Side-chain substitutions in a nanobody directed at a YdhG-like protein

A binder at this site on a bacterial YdhG-like domain-containing protein has two kinds of chemistry to reconcile. The strands present aromatic and aliphatic side chains, which favor burial, while the neighboring loops carry charges and polar groups that need either water or a partner. The binder examined here is a nanobody, numbered sequentially along its chain rather than by an antibody scheme. All structures are computed, and each verdict on binding comes from a predicted score for the interface, not from measurement.

Target sequence: MDISEQVEAYLVGLPEPKQADLRQVHARMLSDFPDSRLWFTDGTNEEGKVVANPNIGYGVFALTYADGSSREFYRVGMSANSSGISVYVLGLDDKTYLSRTYGAEIGKASVTGYCIKFTRLSAIDADVLHAAMSHGMTIDHTA

Starting nanobody: QVQLQESGGGLVQAGGSLRLSCAASGNIDDIDEMGWYRQAPGKEREFVAAIYSGINIFYADSVKGRFTISRDNAKNTVYLQMNSLKPEDTAVYYCASERGKYWGQGTQVTVSS

Structure prediction before any mutation:
Amino acid sequence: MDISEQVEAYLVGLPEPKQADLRQVHARMLSDFPDSRLWFTDGTNEEGKVVANPNIGYGVFALTYADGSSREFYRVGMSANSSGISVYVLGLDDKTYLSRTYGAEIGKASVTGYCIKFTRLSAIDADVLHAAMSHGMTIDHTA
Amino acid sequence: QVQLQESGGGLVQAGGSLRLSCAASGNIDDIDEMGWYRQAPGKEREFVAAIYSGINIFYADSVKGRFTISRDNAKNTVYLQMNSLKPEDTAVYYCASERGKYWGQGTQVTVSS
Repeated sequence: MDISEQVEAYLVGLPEPKQADLRQVHARMLSDFPDSRLWFTDGTNEEGKVVANPNIGYGVFALTYADGSSREFYRVGMSANSSGISVYVLGLDDKTYLSRTYGAEIGKASVTGYCIKFTRLSAIDADVLHAAMSHGMTIDHTA
Repeated sequence: QVQLQESGGGLVQAGGSLRLSCAASGNIDDIDEMGWYRQAPGKEREFVAAIYSGINIFYADSVKGRFTISRDNAKNTVYLQMNSLKPEDTAVYYCASERGKYWGQGTQVTVSS
């Protein structure tokens, strides 16, 4: 299956209203970033063991480790879990950026150094969420 | 401030197993990523494995299939299960978080032939 088919299979399997919420966020990302790389990770390791929730990923950057090695990874991720929906904005150097910039305006969400977590899209400001995701898509990682 | 404390190192024969632990304390809400590095005598420190909570796990090619990283969020502890150990795995293993912002003191792993 190609990536788009994997994402659709994942979305179809989600219970409502979580499916509808993820579909709305996903569609807006595709609309605003149509040329960006799309990812799907099923959350399994090489032994086939589930070690994370599945993630839809958007964009690409070089994720660099302390020994100077790097790998490509997605800039922004989104995943459903039993407690809600998590949106990940990767590559931020300042662990307070998301909270300081979006925390007061986003609504009923938990905002950490790289994660915005909420139970329902209707409980948050979807425009603020999209602004945070769009920031992740445009961060300059070369500095 | 975050403090990282490793444990579980030791001497083991080739083909054996060890489980390393790294407990995090302090401002643990600031930790999104935890990982392991190792440094053999006379070598540069190298990446071994990392876990981003809720996202993914990464391994160096040299340890894929033999090492498993896991995290217990309730204990703020990361584990490295090392199986099928080889003499070339001999190194000081360091826990790190935030891709090297915080480091533990290291724990020695020695694999004898």

In the starting model, CDR2 lies against the target's Leu63, Phe73, Tyr88 and Leu90, framework aromatics meet its Tyr65 and Ala66, and acidic residues from CDR1 and CDR3 pair with its Lys95. Each variant is made from, and compared with, the best design so far, called the current lead.

(1) Asn56Gly removes a CDR2 side chain that rests on target Phe73. The variant scores above the starting design and becomes the current lead. Gly56 only grazes target Ala52, but elsewhere binder Asp30 gains a backbone hydrogen bond to target Lys95 and binder Tyr37 reaches target Asp67. Glycine may let the loop turn more easily, or spare an amide from burial beside a ring.

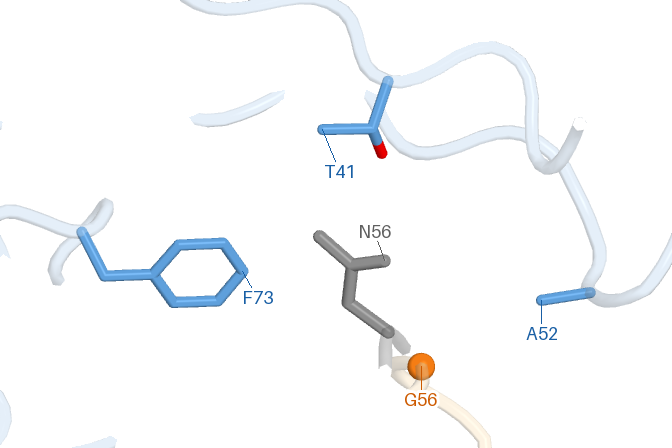
Asn56Gly near target Thr41, Ala52 and Phe73, with the old side chain in gray, the new residue in orange and the target in blue. In every panel, a dashed line is a polar contact in that particular model; only those that persist from model to model count as bonds in the text.

(2) Tyr52Phe takes the hydroxyl from a CDR2 ring that touches target Leu63. This is predicted to be advantageous, and it is carried forward. Phe52 keeps Leu63 and adds target Tyr65, suggesting that a wholly nonpolar ring suits this patch of strand.

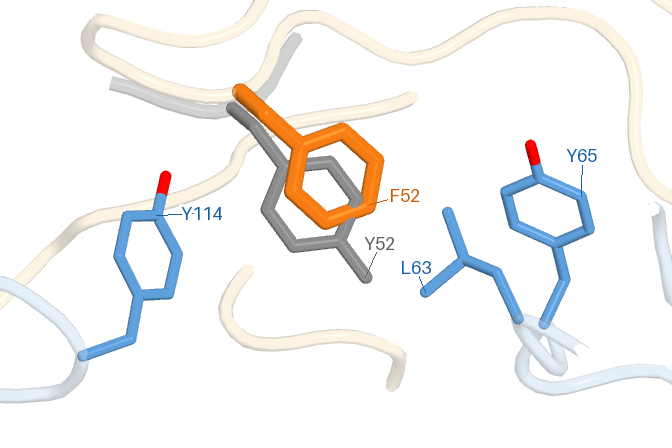
Tyr52Phe with target Leu63, Tyr65 and Tyr114.

(3) Phe58Leu replaces the CDR2 ring lying against target Leu63, Arg71 and Phe73. The variant is expected to be a much weaker binder and is set aside. Leu58 retains Arg71 and Phe73 and trades Leu63 for Tyr65, while binder Tyr59 loses a backbone hydrogen bond to Arg71. A flat aromatic face probably fits against arginine and phenylalanine better than a branched chain does.

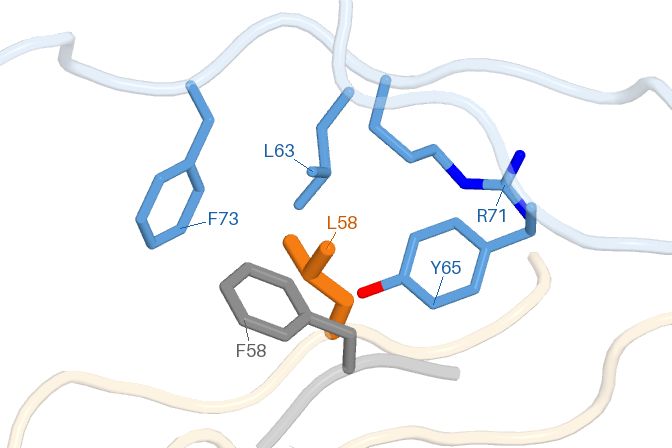
Phe58Leu with target Leu63, Tyr65, Arg71 and Phe73.

(4) Arg99Val alters a CDR3 residue that hydrogen-bonds to the backbone of target Thr64. It is predicted to be tolerated, scoring about level with the current lead, which is retained. Val99 gives up the bond and sits against target Tyr65 and Ala66, so nonpolar contact may make up for the polar one.

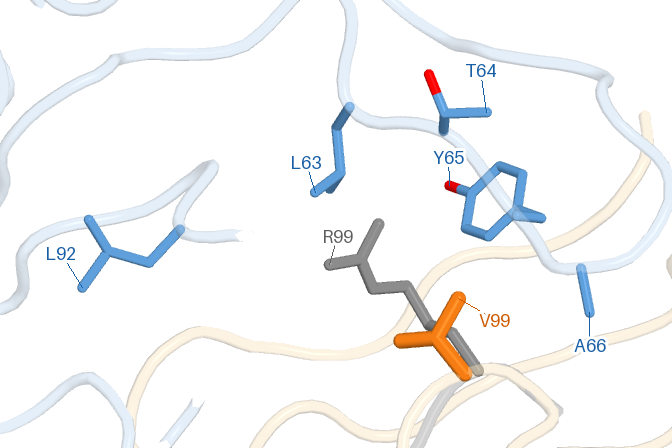
Arg99Val with target Leu63, Thr64, Tyr65, Ala66 and Leu92.

(5) Ile55Val and Glu98Asp shorten two side chains together. Ile55, in CDR2, contacts target Phe73, Tyr74, Tyr88 and Tyr114, and Glu98, in CDR3, forms a salt bridge with target Lys95. The pair is inferior by the score and is dropped. Asp98 preserves the bridge, whereas Val55 keeps only Phe73 and Tyr88. Poorer filling of the aromatic cluster is the likelier cause, although neither substitution is tested alone.

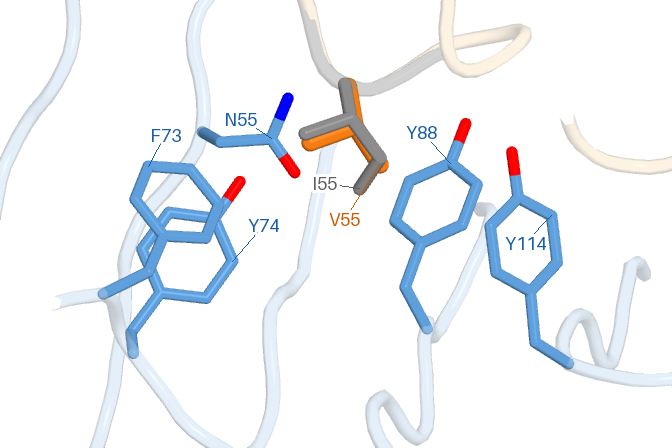
Ile55Val with target Asn55, Phe73, Tyr74, Tyr88 and Tyr114.

(6) Ser53Pro and Ile57Ala both fall in CDR2, where Ser53 makes a backbone hydrogen bond to target Tyr114 and Ile57 touches target Val51. The variant is superior by the score and takes over as the current lead. Pro53 merely brushes target Tyr88 and Tyr114, and Ala57 has no stable contact. However, binder Ala50 now meets target Tyr65, and binder Asp30 exchanges its backbone bond to target Lys95 for packing on that residue and a bond to the backbone of target Gly113. Proline may stiffen the loop usefully, but the credit cannot be divided.

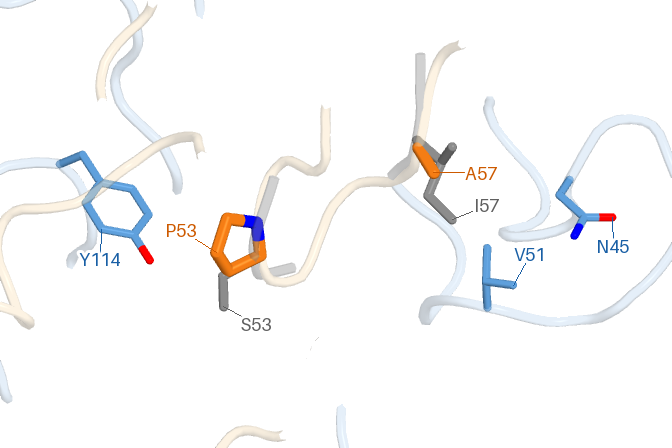
Ser53Pro and Ile57Ala with target Asn45, Val51 and Tyr114.

(7) Ala50Tyr enlarges the small CDR2 residue that now touches target Tyr65. The result scores far below the current lead and is discarded. Tyr50 still contacts Tyr65, but binder Phe52 moves from target Leu63 to Leu90 and Tyr114, and binder Asp30 loses its contacts. The added bulk seems to push the surrounding interface out of register.

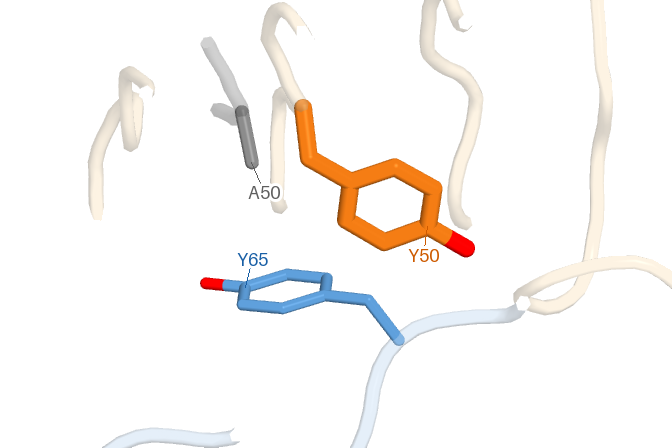
Ala50Tyr with target Tyr65.

(8) Asp32Ala is combined with Gly54Ala. Asp32, in CDR1, forms a salt bridge with target Lys95 and leans on target Tyr114; Gly54, in CDR2, makes a backbone hydrogen bond to target Asn55. Together they are predicted to be severely damaging, and neither is kept. Ala54 retains the bond, but Ala32 has no lasting contact and binder Asp30 also leaves Lys95. The lost charge pair, crowding by the methyl at 54, or both could be responsible.

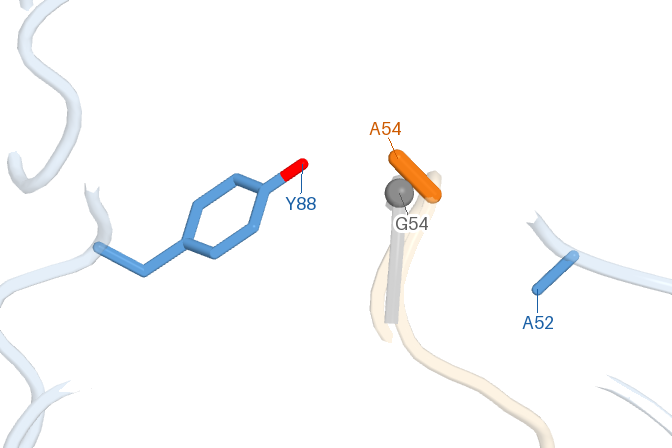
Gly54Ala with target Ala52 and Tyr88.

(9) Asp29Gly removes a CDR1 side chain lying on target Thr112, while Gly54Arg puts a long cation on the residue bonded to target Asn55. A far weaker binder is expected, so the current lead stands. Gly29 scarcely reaches Thr112, and Arg54 loses the backbone bond, only skimming target Ala52, Asn53, Asn55 and Tyr88. Space at 54 may be tight, though the change at 29 could contribute.

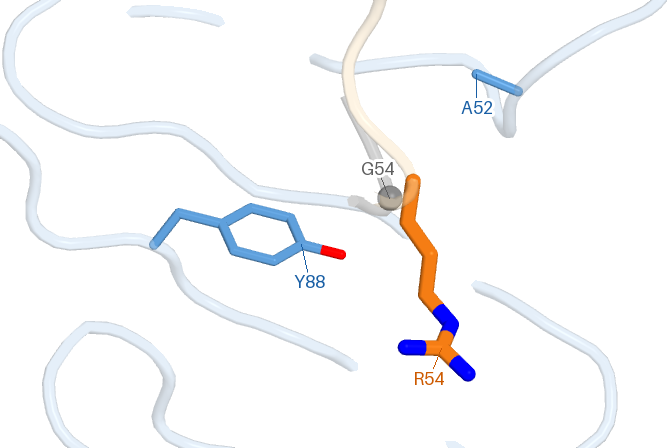
Gly54Arg with target Ala52 and Tyr88.

(10) Gly54Tyr adds a ring at the same contact with target Asn55, and Arg99Gly removes a side chain that covers target Leu63 and Tyr65 and bonds to the Thr64 backbone. This variant scores far below the current lead and is not adopted. The modelling settles on no reliable arrangement of the complex, so new contacts cannot be read. Crowding at 54 and lost coverage at 99 are both plausible.

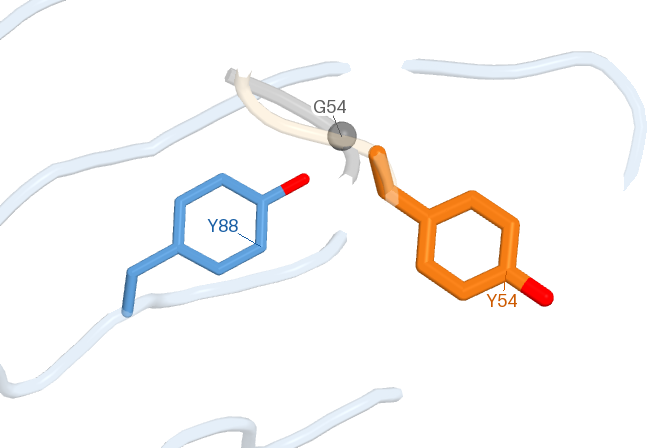
Gly54Tyr with target Tyr88.

(11) Glu33Arg reverses the charge of a CDR1 residue in marginal contact with target Tyr65. It is inferior by the score and is left behind. Arg33 lies along target Leu63 and bonds to the Thr64 backbone, and binder Arg99 gains a salt bridge with target Asp93, yet binder Asp30 and Ala50 lose their contacts. The rearrangement apparently costs more than the new interactions return.

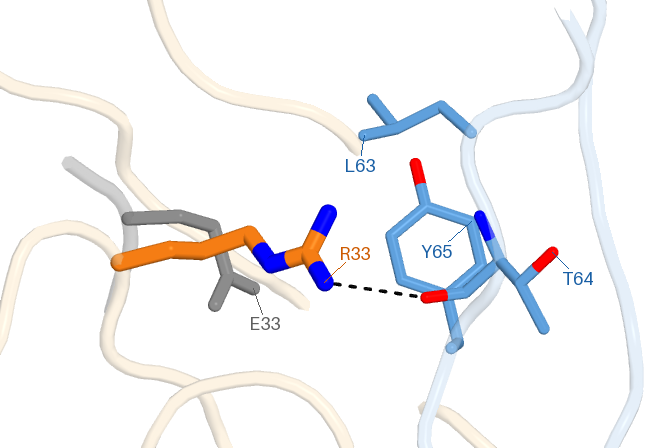
Glu33Arg with target Leu63, Thr64 and Tyr65.

(12) Ile31Tyr changes a CDR1 residue that just reaches target Tyr114. The prediction is essentially neutral, and the current lead stays. Tyr31 packs against target Tyr88, Tyr114 and Cys115 and hydrogen-bonds to target Lys117, while binder Asp30 loses its contacts and binder Asp32 leaves Tyr114. Gains and losses within the loop may cancel.

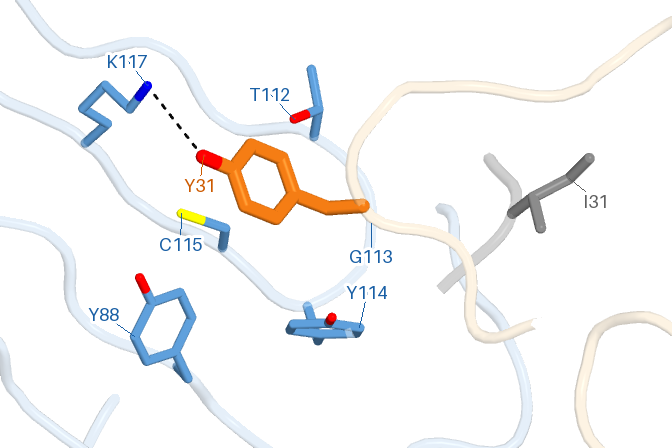
Ile31Tyr, with the old binder laid onto the new pose, beside target Tyr88, Thr112, Gly113, Tyr114, Cys115 and Lys117.

(13) Asp30Gly removes the CDR1 carboxylate that lies against target Lys95 and bonds to the backbone of target Gly113. The substitution is predicted to be damaging and is not retained. Gly30 has only faint contact with either, and binder Ala50 parts from target Tyr65. An acid probably suits this spot beside a lysine, and glycine, unlike the preceding tyrosine, brings no side chain to compensate.

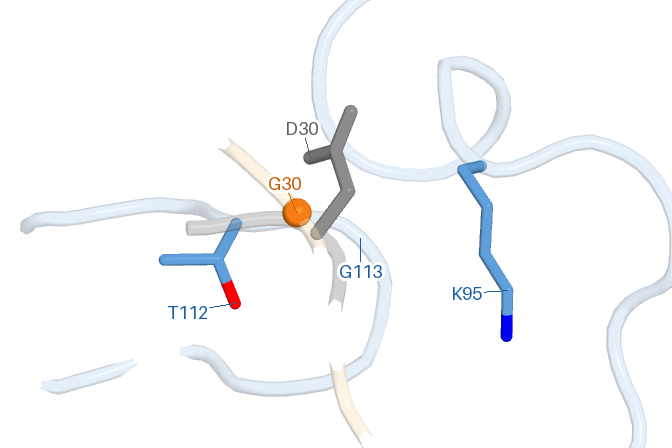
Asp30Gly with target Lys95, Thr112 and Gly113.

(14) Phe52Asp puts a charge in place of the CDR2 ring on target Leu63. The variant scores below the current lead, which is kept. Asp52 abandons Leu63 and hardly touches target Ala52, and the CDR1 contacts shift. As with the removal of the tyrosine hydroxyl, the result suggests a preference for nonpolar character here.

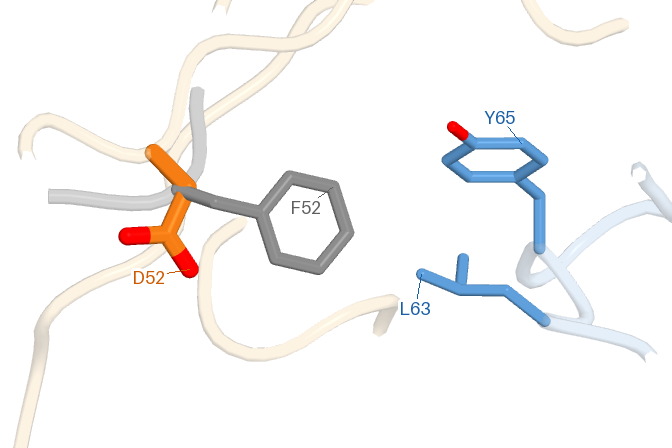
Phe52Asp with target Leu63 and Tyr65.

(15) Ile55Ser introduces a small polar residue where CDR2 packs among target Phe73, Tyr88 and Leu90. The variant is expected to be a much weaker binder and is rejected. Ser55 holds only Phe73, and binder Arg99 loses its bond to target Thr64. Serine presumably leaves the hydrophobic cluster underfilled, in keeping with the earlier variant containing valine.

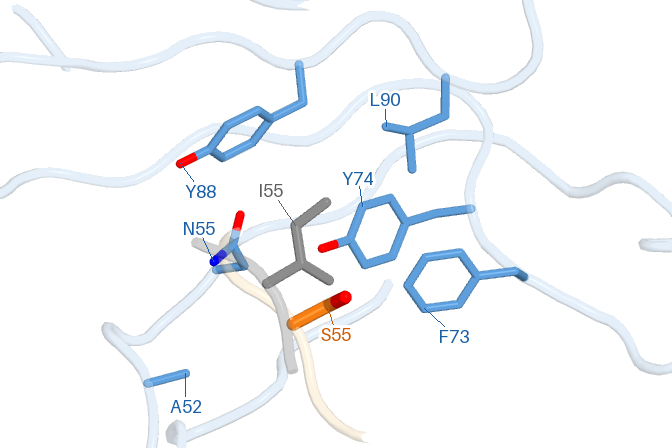
Ile55Ser with target Ala52, Asn55, Phe73, Tyr74, Tyr88 and Leu90.

The best design overall is variant 6, which carries Tyr52Phe, Ser53Pro, Asn56Gly and Ile57Ala, all in CDR2. It scores far above the starting nanobody, and its interface is predicted with confidence.

Final nanobody: QVQLQESGGGLVQAGGSLRLSCAASGNIDDIDEMGWYRQAPGKEREFVAAIFPGIGAFYADSVKGRFTISRDNAKNTVYLQMNSLKPEDTAVYYCASERGKYWGQGTQVTVSS

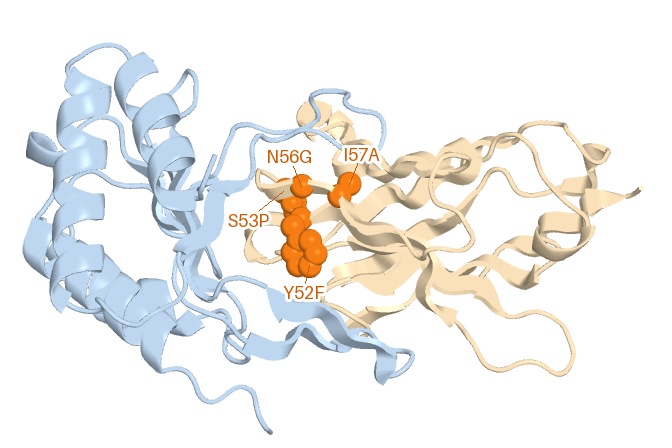
The final complex, with the target in pale blue, the binder in pale orange and side chains that differ from the start as orange spheres.

For this target, the predictions favor a nonpolar CDR2 core: a full-sized aliphatic residue at binder position 55 against target Phe73, Tyr88 and Leu90, an aromatic ring at 58 against target Arg71 and Phe73, and phenylalanine at 52 on target Leu63. Around it they favor a small residue at 50, glycine at 56, and proline at 53 together with alanine at 57. Glycine is the safest choice at 54, although its replacements all come with a second substitution. In CDR1, acids are favored near target Lys95, at 30 and probably at 32. Framework Tyr37, Phe47 and Trp103 cover target Tyr65 to Asp67, and framework Lys64 pairs with target Glu46, but these roles are untested. Position 31 accepts tyrosine and position 99 valine. The predictions argue against shrinking the core side chains or making them polar, against bulk at 50 and against arginine at 33; added contacts offer little when they displace existing ones.